Client: The target is the small subunit of an NAD(P)H-binding nitrite reductase from Actinomycetes, possibly just one domain of it: MTTSTPPIPTTPTQAGPDIEPAWTAVCRYEELAPERGVAALVGGTQVALFRAYDGRLYAIGNQDPFTGAWVLSRGIVGTRGPRPTVASPLHKQVFDLGTGECLDEEGVAVPVYEIRERAGTVEVKVA

The starting binder is a nanobody: QVQLVESGGGLVQAGDSLRLSCAASGRTFSNVAMGWFRQALGKEREFVAVIIWVNGKTYYTDSVKGRFTISRDNAKNTVYLQMNSLKPEDTAVYYCARSLIGYVKRIARGGLIDYWGQGTQVTVSS

Backbone model:
Amino acid sequence: MTTSTPPIPTTPTQAGPDIEPAWTAVCRYEELAPERGVAALVGGTQVALFRAYDGRLYAIGNQDPFTGAWVLSRGIVGTRGPRPTVASPLHKQVFDLGTGECLDEEGVAVPVYEIRERAGTVEVKVA
Amino acid sequence: QVQLVESGGGLVQAGDSLRLSCAASGRTFSNVAMGWFRQALGKEREFVAVIIWVNGKTYYTDSVKGRFTISRDNAKNTVYLQMNSLKPEDTAVYYCARSLIGYVKRIARGGLIDYWGQGTQVTVSS
Repeated sequence: MTTSTPPIPTTPTQAGPDIEPAWTAVCRYEELAPERGVAALVGGTQVALFRAYDGRLYAIGNQDPFTGAWVLSRGIVGTRGPRPTVASPLHKQVFDLGTGECLDEEGVAVPVYEIRERAGTVEVKVA
Repeated sequence: QVQLVESGGGLVQAGDSLRLSCAASGRTFSNVAMGWFRQALGKEREFVAVIIWVNGKTYYTDSVKGRFTISRDNAKNTVYLQMNSLKPEDTAVYYCARSLIGYVKRIARGGLIDYWGQGTQVTVSS
């Protein structure tokens, strides 16, 4: 039995190059206080940036998915076991900074972005 | 500038299987959740399935549990919907959807979707 599917558009778009996100400079590394977050606007995306006590950097979306408020950068940085975390300032839900998963409710996550330090400059890659 | 391109729809008989694909193109670096909705003629668009990108966990509307499987290919930014044991009630336009925030309960109610595909028709005849 042959089933007829609607025609798939046969555009020749597959020959184009992959689009790679660019790194965006956002601040100096020394401007990040350990254990505190800052908000940055990166290419139209509001990102929460964190410097952990050991100097590692994390970047997540700034919007709290429970309330819709753009506040995660103001959350309380901590740990849950080996996981670096931030607790939302509004409802205290805790997010894993490395994965973006909410540790307190299944099925909730925030975006995680690549972040690095280069020659004292913090850079973030969103899209 | 993000495009979601669905494929794999068609006309099949009840009991058959069909596999839908949805590829994200453009600058689609930060997926958090992708999923499928469907809209039957004369009905409102309804949630079918969603996958949370970071951990691969999947969630389904009750009427498709055990018959449909959502999966992903992280390297291709592609999500799939394997539809087994199809019923005439599954006839609908199937839409791929993407959310930049993962919150399954809100996504299931049609919220938090940032991008929609154009849809692919699935028709299941008895």

Where do they meet?

Consultant: Mostly on target loops. The binder's CDR3 lies against Gln63 to Phe66 and Glu105 to Ala109, CDR2 reaches Thr99, Glu101, Glu106 and Gly107, and CDR1 touches Pro111, Tyr113 and Ala127, among others. Numbering is sequential along each chain. All structures and changes in binding here come from computation, not measurement. Every swap is in the binder, and each mutant is compared with its parent, the best design so far.

Client: What happens with arginine in place of Asn55 and histidine in place of Ile101?

Consultant: Predicted binding is far weaker. In the parent, Asn55 in CDR2 hydrogen-bonds to the target's Glu101, and Ile101 in CDR3 rests against its Gln63 and Pro65. The mutant has no reliable placement, so neither swap can be singled out.

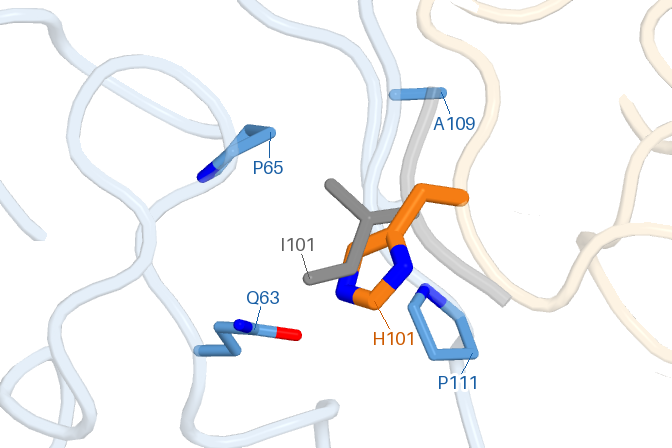
Histidine in place of Ile101 near the target's Gln63 and Pro65, with the old side chain gray, the new one orange and target residues blue. Only one of the repeated predictions is pictured each time, with dashes for its possible hydrogen bonds; a bond that most other predictions lack is treated as absent in the text.

Client: And tyrosines in place of Gly26 and Ser30, in CDR1?

Consultant: The prediction is essentially unchanged. Position 26 makes no lasting contact either way. Tyr30 keeps the contact with the target's Tyr113 and hydrogen-bonds to its Glu114, but the binder's Val32 loses the target's Ala109 and Val110. These changes may cancel, and the parent stays.

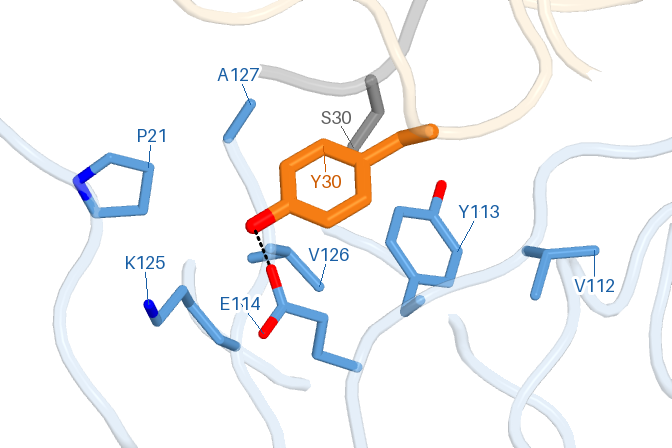
Tyrosine in place of Ser30, with the target's Tyr113 and Glu114.

Client: How about phenylalanine in place of Leu100 and threonine in place of Val104?

Consultant: That is expected to hurt badly. In the parent's CDR3, Leu100 only grazes the target's Pro111, while Val104 lies against its Gly107 and shares a backbone hydrogen bond with it. Added bulk or added polarity could be responsible, but the mutant's position is too uncertain to tell.

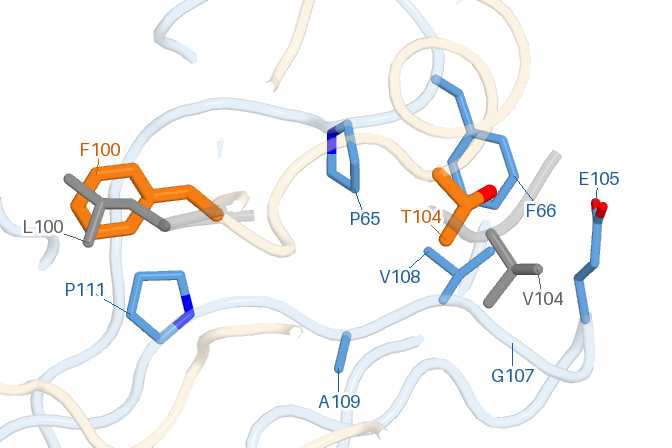
Phenylalanine in place of Leu100 and threonine in place of Val104, overlaid on the parent's pose, with the target's Gly107 and Pro111.

Client: Take serine in place of Phe29, with asparagines in place of Ser30 and Tyr103.

Consultant: This mutant comes out ahead in the prediction and becomes the parent. Ser29 trades packing against the target's Pro21 and Ala127 for a hydrogen bond to the Ala127 backbone, and Asn30 still touches its Tyr113. Asn103 gives up the target's Phe66, keeps Val108 and bonds to the backbone of Pro65. Small polar groups may suit these exposed backbone atoms, though the swaps share the credit.

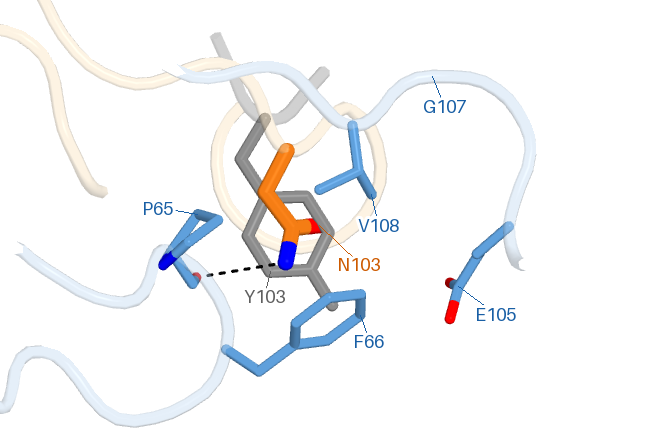
Asparagine in place of Tyr103, with the target's Pro65, Phe66 and Val108.

Client: What about serines in place of Ile101 and Gly102?

Consultant: The pair is computed to be very unfavorable, with no dependable pose. Serine removes much of the greasy surface that Ile101 offers the target's Gln63 and Pro65. Gly102 pairs backbone to backbone with the target's Ala109, an approach that a side chain might obstruct.

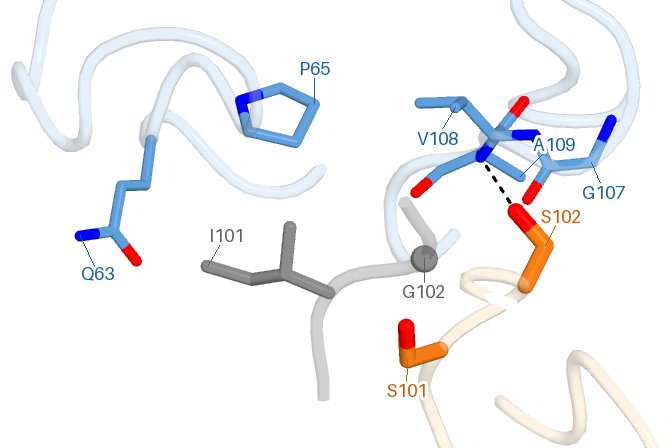
Serines in place of Ile101 and Gly102, with the target's Gln63, Pro65 and Ala109.

Client: Suppose we have asparagine in place of Leu100 and valine in place of Ile101.

Consultant: That mutant is superior by the score, and both swaps carry forward. Locally little changes: Asn100 still brushes the target's Pro111, and Val101 still meets its Gln63 and Pro65. Farther off, the binder's Arg27 gains a hydrogen bond to the target's Gly43 backbone and CDR1 packs more extensively, while the binder's Lys57 loses a salt bridge to the target's Glu106. Smaller side chains may let the loops settle differently.

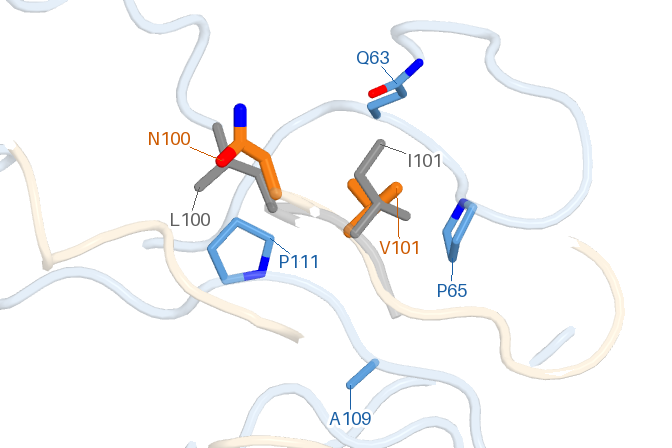
Asparagine in place of Leu100 and valine in place of Ile101, with the target's Gln63, Pro65 and Pro111.

Client: And glycine in place of Leu112, in CDR3?

Consultant: It is expected to help, giving a new parent. Leu112 hardly reaches the target's Pro65, and glycine makes no steady contact, so the effect seems indirect. The binder's Asn30 now hydrogen-bonds to the target's Thr45, Val54 packs against the target's Val112, and Lys57 forms a salt bridge with the target's Glu101. CDR1 gives up some packing on the target's Pro111 and Tyr113.

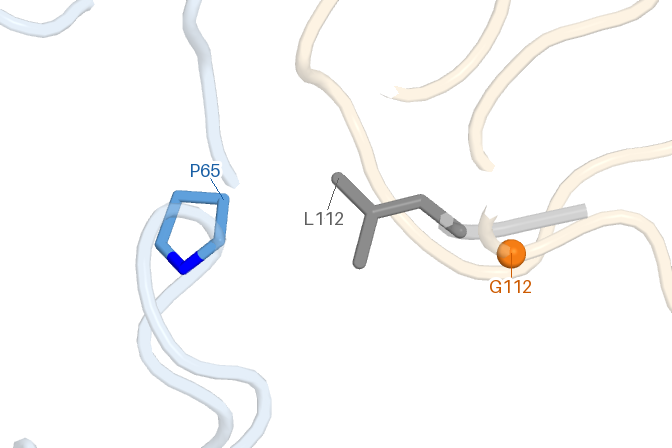
Glycine in place of Leu112, with the target's Pro65.

Client: How do leucine in place of Ser29 and arginine in place of Gly102 fare?

Consultant: They come out far behind in the prediction. The parent's Ser29 only skims the target around Thr45 and Ala127, whereas Gly102 bonds to the target's Ala109 backbone. Crowding by arginine is plausible, but the mutant has no trustworthy pose and leucine may contribute.

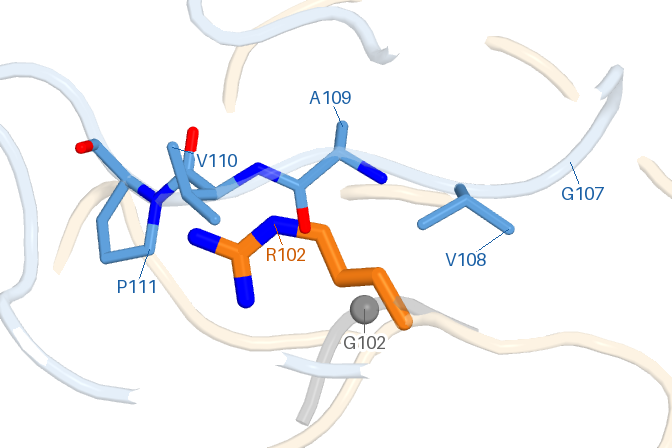
Arginine in place of Gly102, overlaid on the parent's pose, with the target's Val108, Ala109 and Val110.

Client: What does aspartate in place of Val104 do?

Consultant: Predicted binding is much weaker. The backbone bond and packing with the target's Gly107 survive, but the new negative charge sits near its Glu105, and repulsion is a likely cause. The binder shifts, making some new CDR2 contacts but losing its links to the target's Thr45 and Val112 and the Lys57 salt bridge.

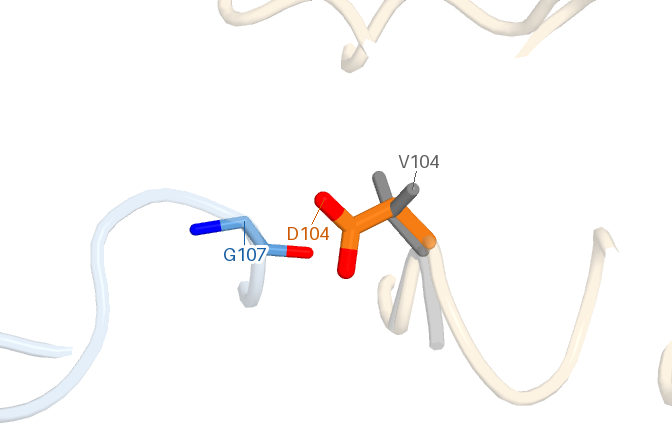
Aspartate in place of Val104, with the target's Gly107.

Client: And leucine in place of Asn55 with threonine in place of Tyr59?

Consultant: That is far inferior by the score. Leu55 packs against the target's Thr99, Glu101 and Ala109, but cannot replace asparagine's hydrogen bond to Glu101. Thr59 seems too short to reach the target's Glu106 and Gly107, which tyrosine both covers and hydrogen-bonds. The binder's Lys57 also switches from the target's Glu101 to Glu106.

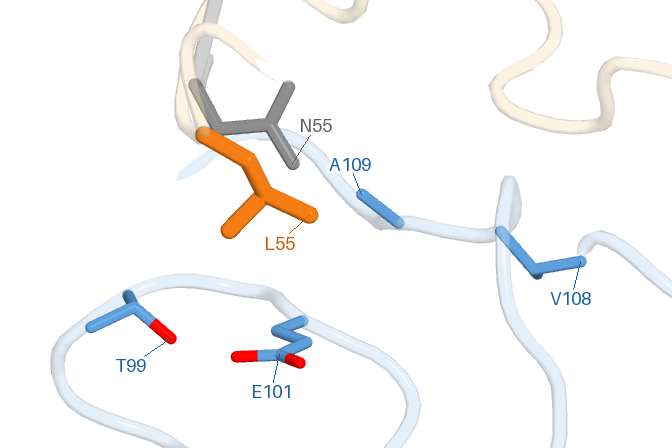
Leucine in place of Asn55, with the target's Thr99, Glu101 and Ala109.

Client: What about leucine in place of Arg27 and phenylalanine in place of Tyr59?

Consultant: The combination is computed to be unfavorable. Phe59 still covers the target's Glu106 and Gly107, but without a hydroxyl it bonds to neither. Leu27 loses arginine's hydrogen bond to the target's Gly43 backbone. Either loss could matter.

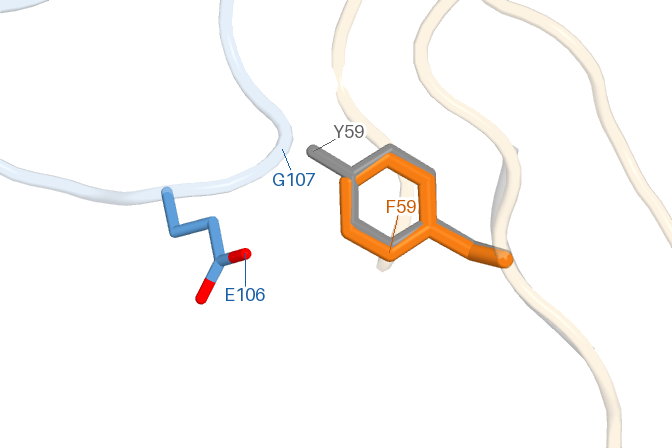
Phenylalanine in place of Tyr59, with the target's Glu106 and Gly107.

Client: Consider leucine in place of Ile52, glutamine in place of Asn103 and lysine in place of Arg106.

Consultant: Together they are expected to hurt. Lys106 preserves a hydrogen bond to the target's Pro65 backbone, but the longer Gln103 loses its own and leans on the target's Phe66 and Val108. Leu52, in CDR2, now packs against the target's Gly107, whose backbone bond to the binder's Tyr59 disappears. Even conservative swaps may misalign these bonds.

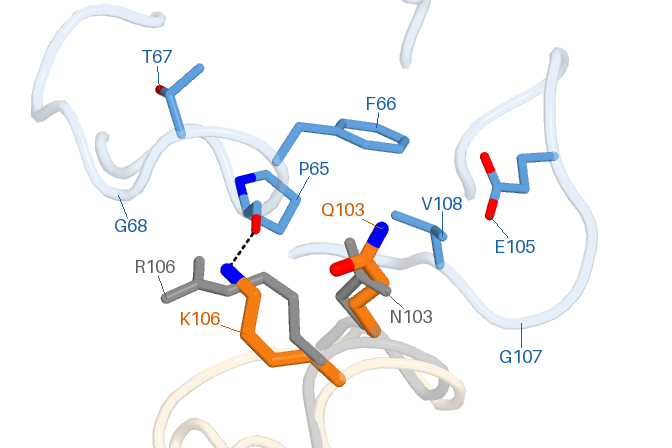
Glutamine in place of Asn103 and lysine in place of Arg106, with the target's Pro65, Phe66 and Val108.

Client: And proline in place of Val104?

Consultant: It falls far behind in the prediction. Proline still touches the target's Gly107, but it has no backbone NH to donate, which probably explains the lost hydrogen bond. The binder moves, and its Asn55 and Lys57 let go of the target's Glu101, while Tyr59 loses its bond to the target's Glu106.

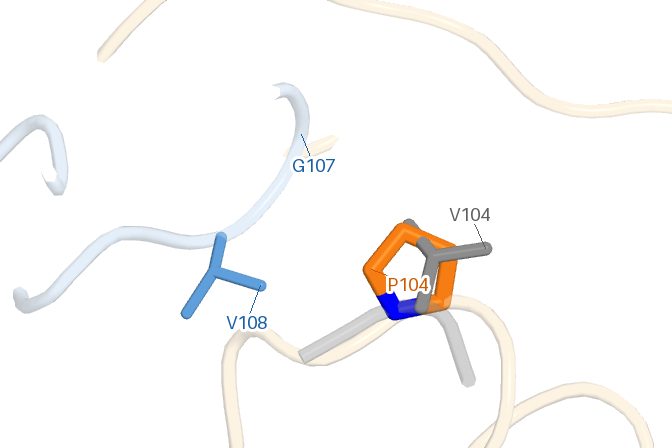
Proline in place of Val104, with the target's Gly107 and Val108.

Client: How about leucine in place of Asn55 with serine in place of Gly102?

Consultant: Predicted binding drops sharply, and no convincing pose emerges. In the parent these positions bond to the target's Glu101 and Ala109, respectively. The earlier mutant with Leu55 still finds a pose, which casts suspicion on Ser102 without isolating it.

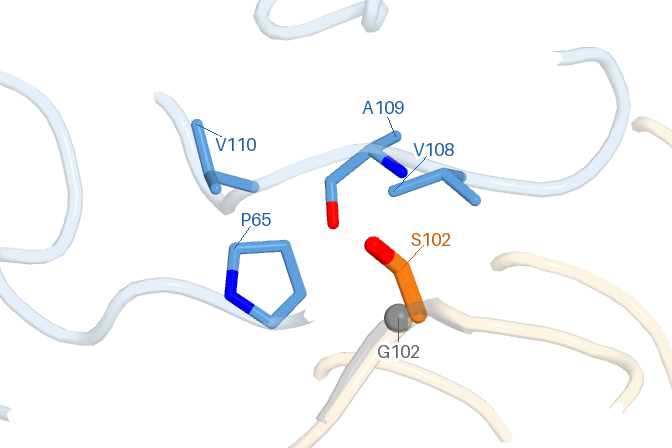
Serine in place of Gly102, overlaid on the parent's pose, with the target's Val108 and Ala109.

Client: What of isoleucine in place of Val32, proline in place of Val54 and methionine in place of Val104?

Consultant: The set is computed to be strongly unfavorable. Ile32 keeps the target's Pro111, Met104 keeps its Gly107, and Pro54 moves from the target's Val112 to Pro111. The binder's Asn55 and Tyr59 lose their bonds to the target's Glu101 and Glu106. Proline might distort CDR2, though any of the swaps could contribute.

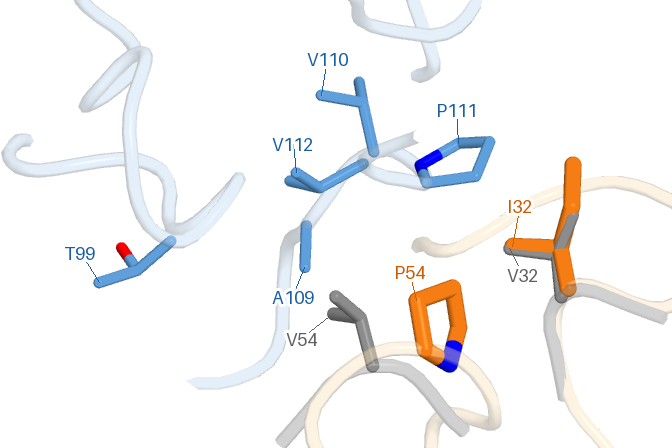
Isoleucine in place of Val32 and proline in place of Val54, with the target's Pro111 and Val112.

Client: And alanine in place of Val101, histidine in place of Asn103 and phenylalanine in place of Arg106?

Consultant: That mutant is markedly inferior by the score. The parent's Val101 by now only brushes the target's Gln63, but Asn103 and Arg106 both hydrogen-bond to its Pro65 backbone. Phenylalanine's side chain cannot do that, and histidine has a different reach. With no reliable pose, this explanation remains tentative.

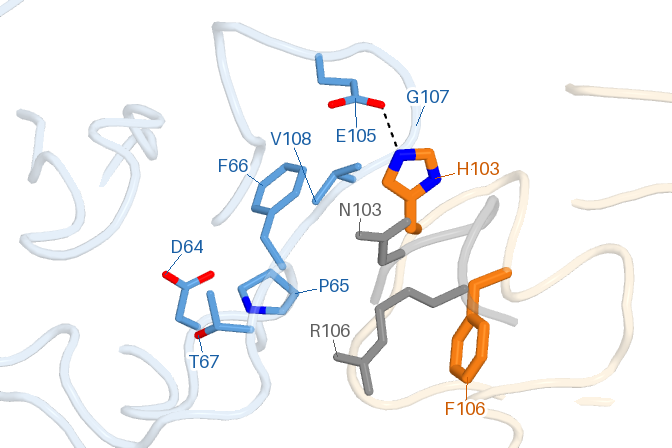
Histidine in place of Asn103 and phenylalanine in place of Arg106, with the target's Pro65 and Phe66.

Client: Which design is best overall?

Consultant: The parent carrying Ser29, Asn30, Asn100, Val101, Asn103 and Gly112. It is far superior to the start by the score, with a confidently predicted interface: QVQLVESGGGLVQAGDSLRLSCAASGRTSNNVAMGWFRQALGKEREFVAVIIWVNGKTYYTDSVKGRFTISRDNAKNTVYLQMNSLKPEDTAVYYCARSNVGNVKRIARGGGIDYWGQGTQVTVSS

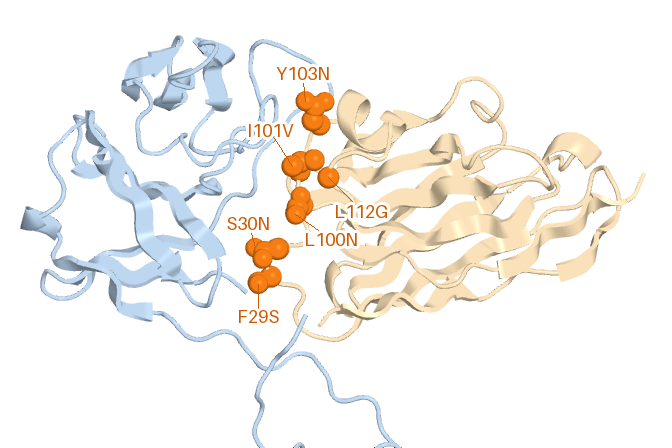
The whole final complex, with the target pale blue, the binder pale orange and side chains that differ from the start as orange spheres.

Client: So what does this target want from a binder?

Consultant: The predictions favor a CDR3 that pairs with the target's backbone, Gly102 with Ala109 and Val104 with Gly107. Glycine and valine fare best there, although Gly102 is never swapped alone. The target's Pro65 backbone takes hydrogen bonds from the binder's Asn103 and Arg106.

The target's glutamates call for donors or positive charges: the binder's Asn55 and Lys57 for Glu101, Lys105 for Glu105, and Tyr59, with its ring and hydroxyl, for Glu106. The binder's Val32 and Val54 supply compact packing on the target's Pro111 and Val112, while Arg27 and Asn30 bond to its Gly43 and Thr45.

The predictions also favor glycine over leucine at binder position 112. They argue against aspartate or proline at 104 and, less directly, against any side chain at 102 or trading hydrogen bonds for greasy contact.